Student: The target is the LPS export ABC transporter periplasmic protein LptC, from Ignavibacteriota.

Target sequence: MTKKSIALFLPLLIFIACASKDEKLLNYKTYVQKISNTVKYEDGFNTIKVIKEKRSIFRSYFLEDELVFINEDLSIGNWGTSANSYFYKNNELIYYTENGIYRIIDSTNKINKFQIRGSIYFDGNEILEAERTKSYGTIEYTQDDVKGIIEHSILLRELARKNKPRN

Starting binder: MKDLERIIEFLSEYIEDFIDAETRDSLAKLLRNLKPDQRLPIDLSGNEDAEGDYLFIYYDADENRFEYEFATEEEADARAAAQ

A model of the two together, with the target as the first chain:
């Protein structure tokens, strides 16, 4: 390979990687829409998880013995609540959403409320696409946020399997 | 369905935060929609003061009241495996 051939080859590899990521993202968006249109409320079942001041009330949905969807009402004492959703494919979290309302006491001892909304498409532990807002603007998911979301999704998945009703 | 207020007040002991009106409404809906042969599982693992790792709620139609059962993690796993 000449030096010219190597330089031409590198841009092509980058283009192929971008197209593969876009294809996976489109595939996951299509899957999420399919699951959303397929699951029925009456086919889900509820579980409660309580530890310290955190309370999770979540409803789990299985199709053909595979966990596909969880919706969750999460409370953290009097400091906040969040309506979350978790979509699973092949036993892995692929799509997460959150819509929460939180309270904080500012430096003048006034209670301020703010809203967090967001969504993440995952490829394993990596973000394919994400959006997040705090009341007044765009914010980012940190690595700690992503780790926490994935760990919690695994906890809910295992509880859903343990408590799955017979048939 | 009778007995909802009693069982919700009992459950508040194991939900370590306040039971606000929104949470009470949510719990009431869960309990009202509980199918006759279904148990509502509450995972209490990680709570030192809990009498067991799990609390299961069900409705006893013969006694016309909600009943509850504590279980260790081992007992709950055995129940799941038996299904």
């Amino acid at each position: 390979m000449t030096k010219k051939s190597i330089a031409l080859f590198l841009p092509l590899l980058i283009f192929i990687a971008c197209a593969s990521k876009d294809e996976k993202l489109l595939n996951y968006k299509t899957y999420v829409q399919k699951i959303s249109n397929t699951v029925k409320y009456e086919d889900g079942f509820n579980t409660i998880k309580v530890i310290k001041e955190k309370r999770s009330i979540f409803r789990s949905y299985f199709l053909e013995d595979e966990l596909v969807f969880i919706n969750e009402d999460l409370s953290i004492g009097n400091w906040g609540t969040s309506a979350n959703s978790y979509f699973y494919k092949n036993n892995e979290l692929i799509y997460y959403t959150e819509n929460g309302i939180y309270r904080i006491i500012d430096s003048t001892n006034k209670i301020n409320k703010f809203q967090i909304r967001g969504s993440i498409y995952f490829d394993g532990n990596e973000i394919l696409e994400a959006e997040r807002t705090k009341s007044y603007g765009t914010i980012e998911y940190t690595q700690d946020d992503v780790k926490g979301i994935i760990e919690h999704s695994i906890l809910l998945r295992e509880l859903a399997r343990k408590n799955k009703p017979r048939n | 369905m009778k007995d909802l207020e009693r069982i919700i007040e009992f459950l508040s002991e194991y939900i370590e935060d306040f039971i606000d009106a929104e949470t009470r409404d949510s719990l009431a809906k869960l309990l009202r929609n509980l199918k006759p042969d279904q148990r509502l599982p509450i995972d209490l693992s990680g709570n030192e003061d809990a009498e067991g790792d799990y609390l299961f709620i069900y409705y006893d139609a013969d006694e016309n009241r909600f009943e509850y059962e504590f279980a260790t993690e081992e007992e709950a796993d055995a129940r799941a495996a038996a299904q």

Tutor: All the structures and binding changes here are computed predictions, and none is an experimental observation.

Student: What does P41->I do? The binder's P41, in its first strand, rests against target T47 and N163 and makes a backbone hydrogen bond with I48.

Tutor: The predicted effect is strongly negative, with no reliable binding pose. Isoleucine branches close to the backbone, which may fit this spot poorly.

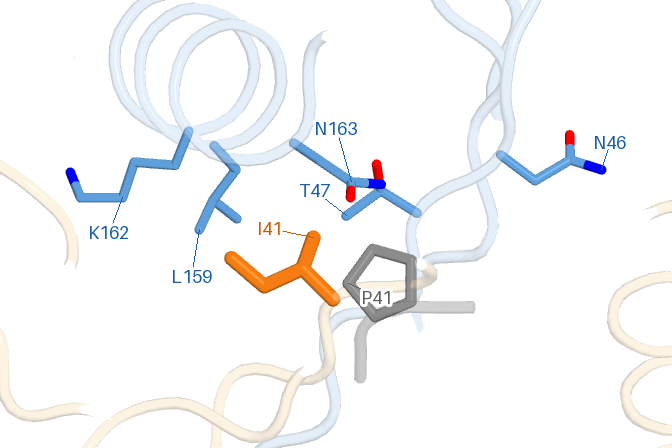
P41->I near target T47 and N163, with the old side chain gray, the new one orange and target residues blue. The close-ups each come from a single predicted structure, whose polar contacts are dashed; the description keeps to bonds found in a majority of the models.

Student: And K35->R/L40->V? Binder K35 grazes target E42, while L40 lies against N46.

Tutor: The pair is computed to be very unfavorable, and the pose becomes uncertain. Arginine keeps the charge, so I suspect valine is too short to reach N46, though the mutations aren't separated.

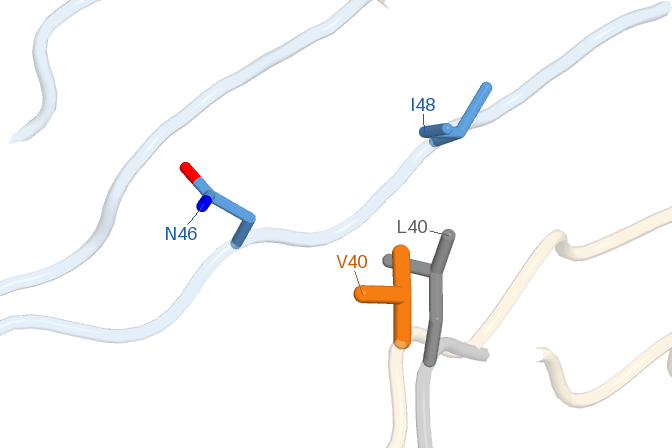
L40->V beside target N46 and I48.

Student: How about L30->K? This leucine, in the binder's second helix, contacts target N46 and I48.

Tutor: Its predicted effect is negative, leaving no dependable pose. A charged group is probably unwelcome next to the nonpolar I48.

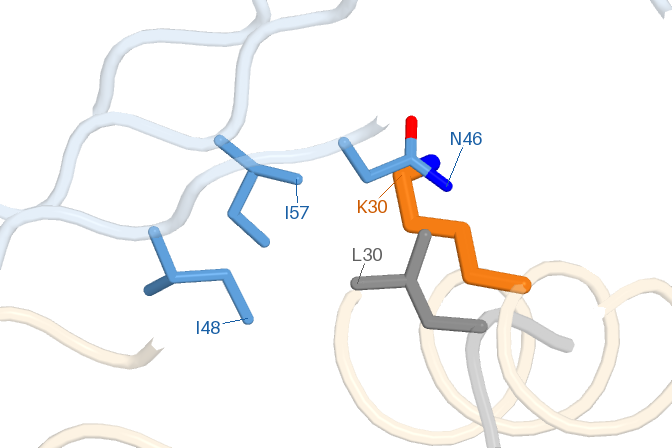
L30->K near target N46, I48 and I57.

Student: What about D17->R/F18->V in a binder loop? D17 brushes target K52, and F18 has no consistent partner.

Tutor: This is computed to be unfavorable, without a clear pose. Arginine might repel K52, or the smaller valine might loosen the binder's own packing.

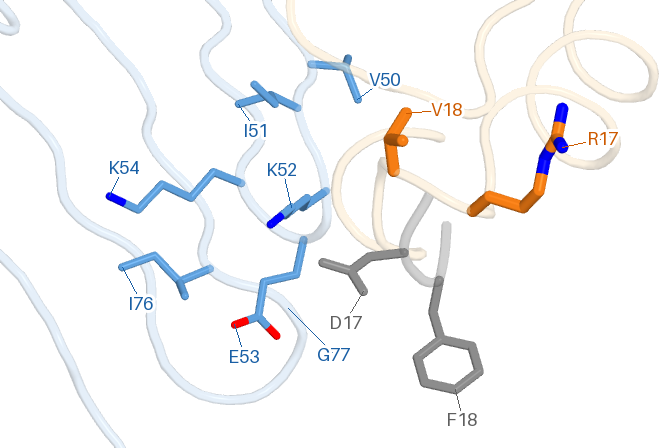
D17->R/F18->V laid onto the earlier design's pose, near target V50 through K54.

Student: Take P41->Q/L44->M. Binder P41 sits against target T47 and N163, and L44 hardly reaches V50.

Tutor: The predicted effect is large and negative, and the binder has no convincing placement. Glutamine's polar tip may suit position 41 poorly, but methionine could contribute too.

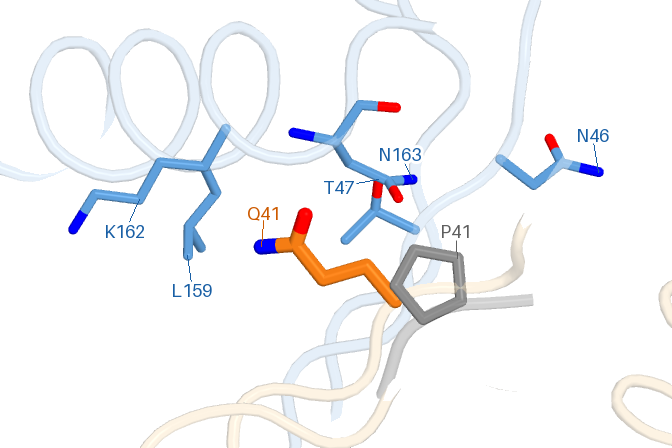
P41->Q among target T47, L159 and N163.

Student: What happens with D17->Y/L40->H, changing the binder's faint contact with target K52 and its packing against N46?

Tutor: That design is computed to be highly unfavorable, with an unresolved pose. Both designs replacing L40 fare badly, suggesting that leucine's shape matters, although each carries a second mutation.

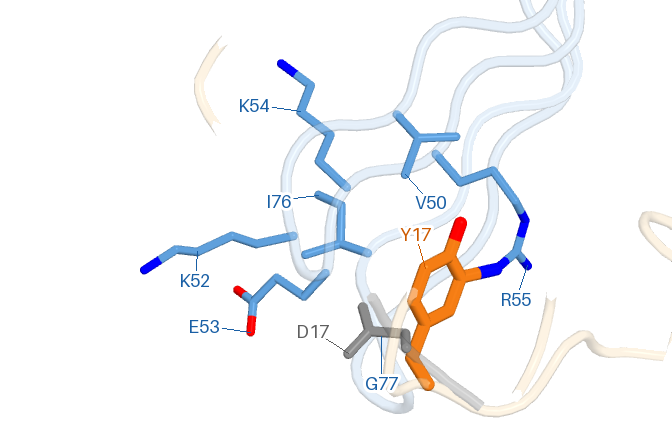
D17->Y near target K52, K54 and R55.

Student: And L44->R/S45->N? Binder L44 skims target V50, and S45 hydrogen-bonds to K49, including through its backbone.

Tutor: Here the predicted effect is negative, and no trustworthy pose emerges. Arginine brings positive charge toward target K49 and K52, and asparagine may disturb the serine's bonds. Either could be responsible.

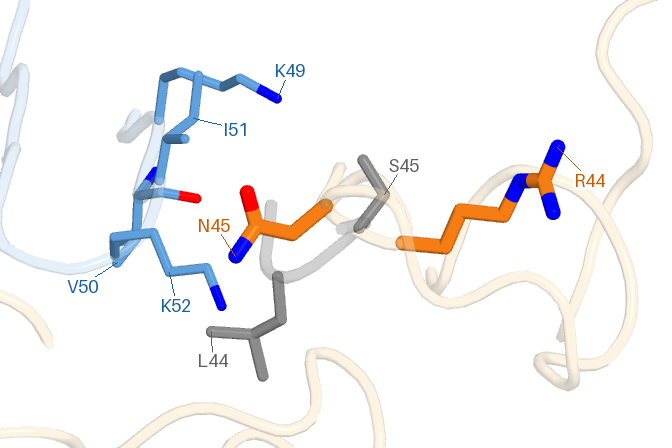
L44->R/S45->N beside target K49 through K52.

Student: How does P41->H/L44->A fare? The same binder proline touches target T47 and N163, and the leucine is marginal at V50.

Tutor: It is computed to be strongly unfavorable, again lacking a settled pose. Histidine's rigid, polar ring may fit badly at 41, though alanine's share is unknown.

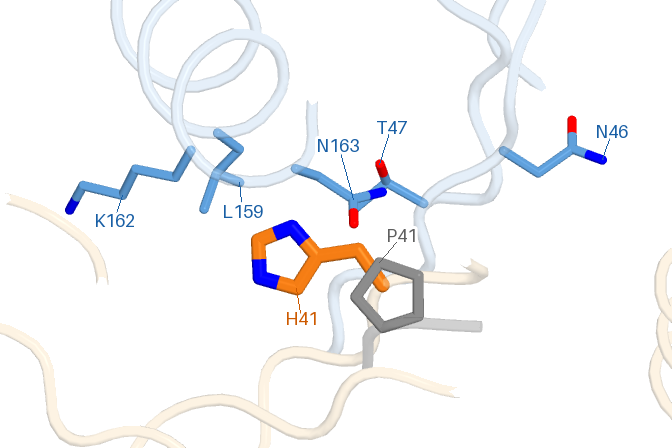
P41->H near target T47, L159 and N163.

Student: What about T23->L/L30->I in the binder's second helix? T23 hydrogen-bonds to target R55 and lies against it, while L30 meets N46 and I48.

Tutor: The predicted effect is positive, making this the current lead. L23 touches target S75, I30 keeps the N46 contact, and binder I15 gains a backbone hydrogen bond to R55. Nonpolar side chains may suit this face of the helix, but neither mutation can be credited alone.

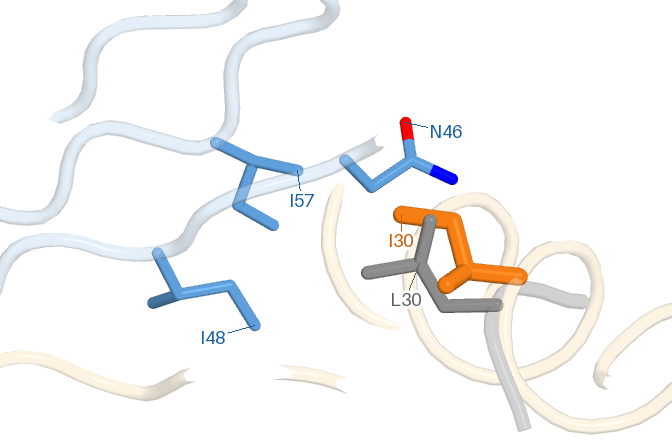
L30->I near target N46, I48 and I57.

Student: On that lead, what does F56->Y do? Binder F56, in the second strand, only grazes target N163.

Tutor: It is computed to be favorable and is carried forward. The added hydroxyl gains no clear partner, and Y56 still just grazes N163. Elsewhere, binder L23 now meets target R55, while I15 loses it. These contacts don't readily explain the gain.

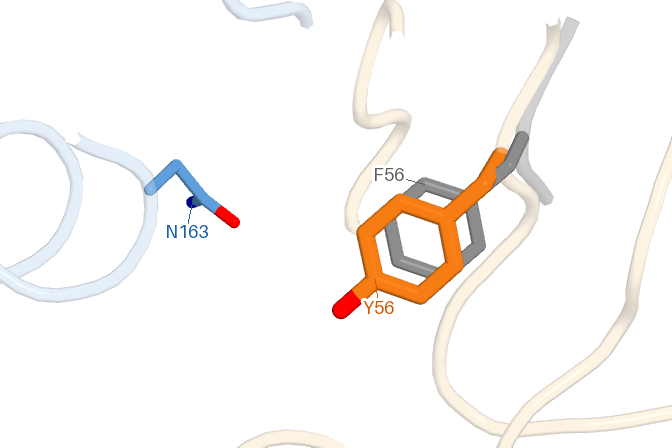
F56->Y beside target N163.

Student: And L44->N/E73->M? Binder L44 is marginal at target V50, and E73, in the third helix, forms a salt bridge with K162.

Tutor: Against the current lead, the predicted effect is negative. N44 remains marginal, M73 hardly touches K162, and a salt bridge between binder E16 and target R55 also disappears. Losing these charge pairs is a plausible cause.

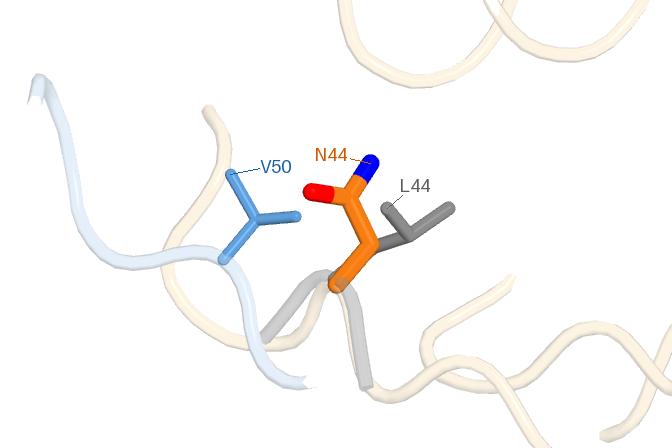
L44->N beside target V50.

Student: What about N64->G/D77->E? Binder N64 has no regular target contact, and D77 also makes a salt bridge with K162.

Tutor: The predicted effect is roughly neutral, so the lead stands. G64 stays off the interface, and E77 only brushes K162. That bridge may be dispensable while binder E73 remains.

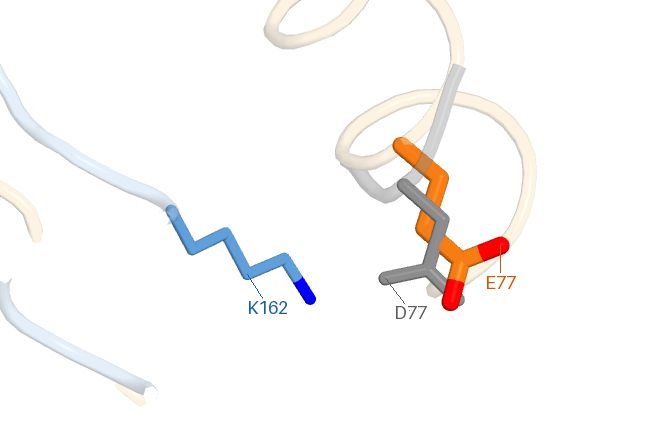
D77->E beside target K162.

Student: Consider R39->Q/P41->M. Binder R39 has no lasting partner, while P41 has its contacts with target T47, I48 and N163.

Tutor: The combination is computed to be favorable and becomes the current lead. The pose shifts. Q39 hydrogen-bonds to target N163 and the K164 backbone, and lies against R166. M41 makes backbone bonds with N46 and I48 and nestles among T47, L159, K162 and N163.

Binder F18, D20 and L27 pick up target V50, R55 and I48 respectively, while I15, E16 and I42 lose those same partners. Unlike proline, methionine has a backbone NH to donate. But so do isoleucine, glutamine and histidine, so its flexible, unbranched, nonpolar side chain may be the difference. Q39 could equally drive the gain, perhaps by removing a positive charge near target K164 and R166.

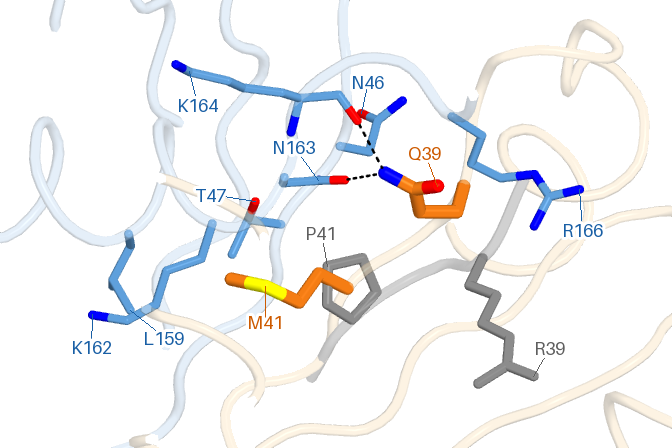
R39->Q/P41->M near target T47, L159, N163, K164 and R166.

Student: What does S45->T/D60->N do? Binder S45 now only brushes target K49, and D60 has no stable contact.

Tutor: It is computed to be about neutral, and neither mutation is kept. T45 hydrogen-bonds to K49, while N60 finds no partner. An exposed bond may add little because water competes for it.

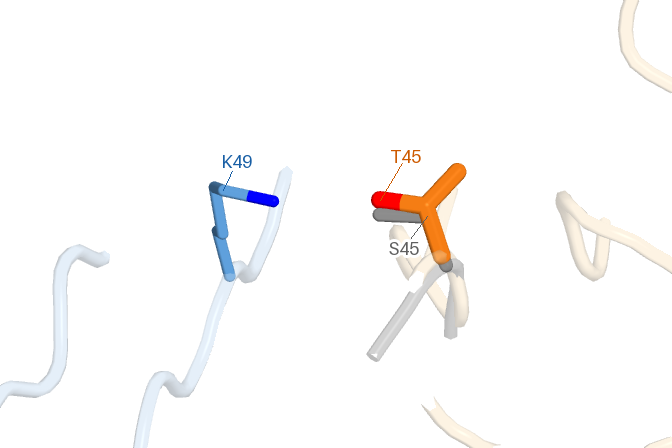
S45->T beside target K49.

Student: And M41->N/Y56->M? Binder M41 pairs with the target strand and reaches L159, and in this pose Y56 hydrogen-bonds to the K162 backbone.

Tutor: The predicted effect is sharply negative, with no credible pose. Short, polar asparagine probably cannot replace methionine's packing, and position 56 loses its hydroxyl. Their separate costs are unknown.

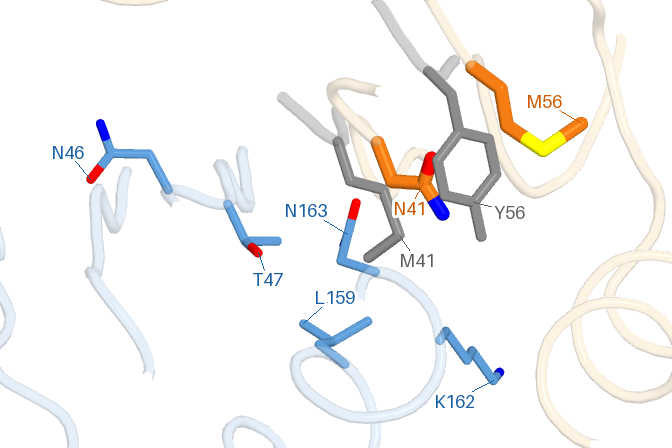
M41->N among target T47, L159, K162 and N163.

Student: Which design comes out best overall?

Tutor: The one carrying T23->L/L30->I/R39->Q/P41->M/F56->Y. It is computed to be far more favorable than the start, with a confidently predicted interface.

Final sequence: MKDLERIIEFLSEYIEDFIDAELRDSLAKILRNLKPDQQLMIDLSGNEDAEGDYLYIYYDADENRFEYEFATEEEADARAAAQ

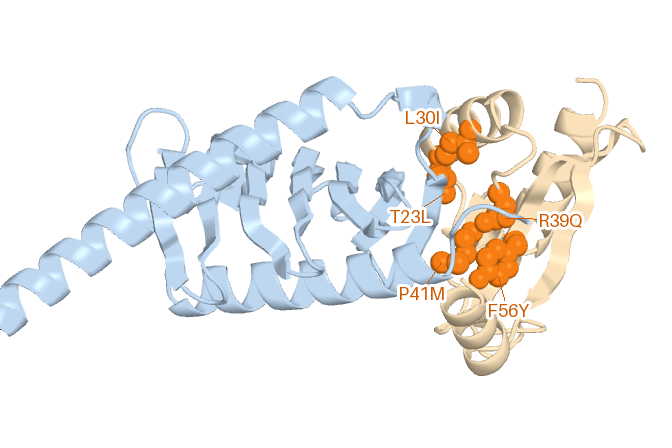
The final complex, with the target pale blue, the binder pale orange and the changed side chains as orange spheres.

Student: So what does this target want from a binder?

Tutor: The predictions favor a binder strand that pairs with the target backbone at N46 and I48, through binder positions 41 and 43. They favor methionine at 41, reaching toward target L159, together with glutamine at 39 to bond with N163 and K164. Tyrosine is preferred over phenylalanine at 56.

The best model has nonpolar binder residues at 27, 30 and 40 covering target N46 and I48, with L23 against R55. Acidic residues meet the target's positive charges: binder D20 with R55, D43 with K49, and E73 and D77 with K162.

The predictions argue against isoleucine at binder position 41 and lysine at 30. Less certainly, since these mutations come in pairs, they discourage polar residues at 41, replacing L40, removing the charge at 73, and putting arginine at 17 or 44 near the target's lysines.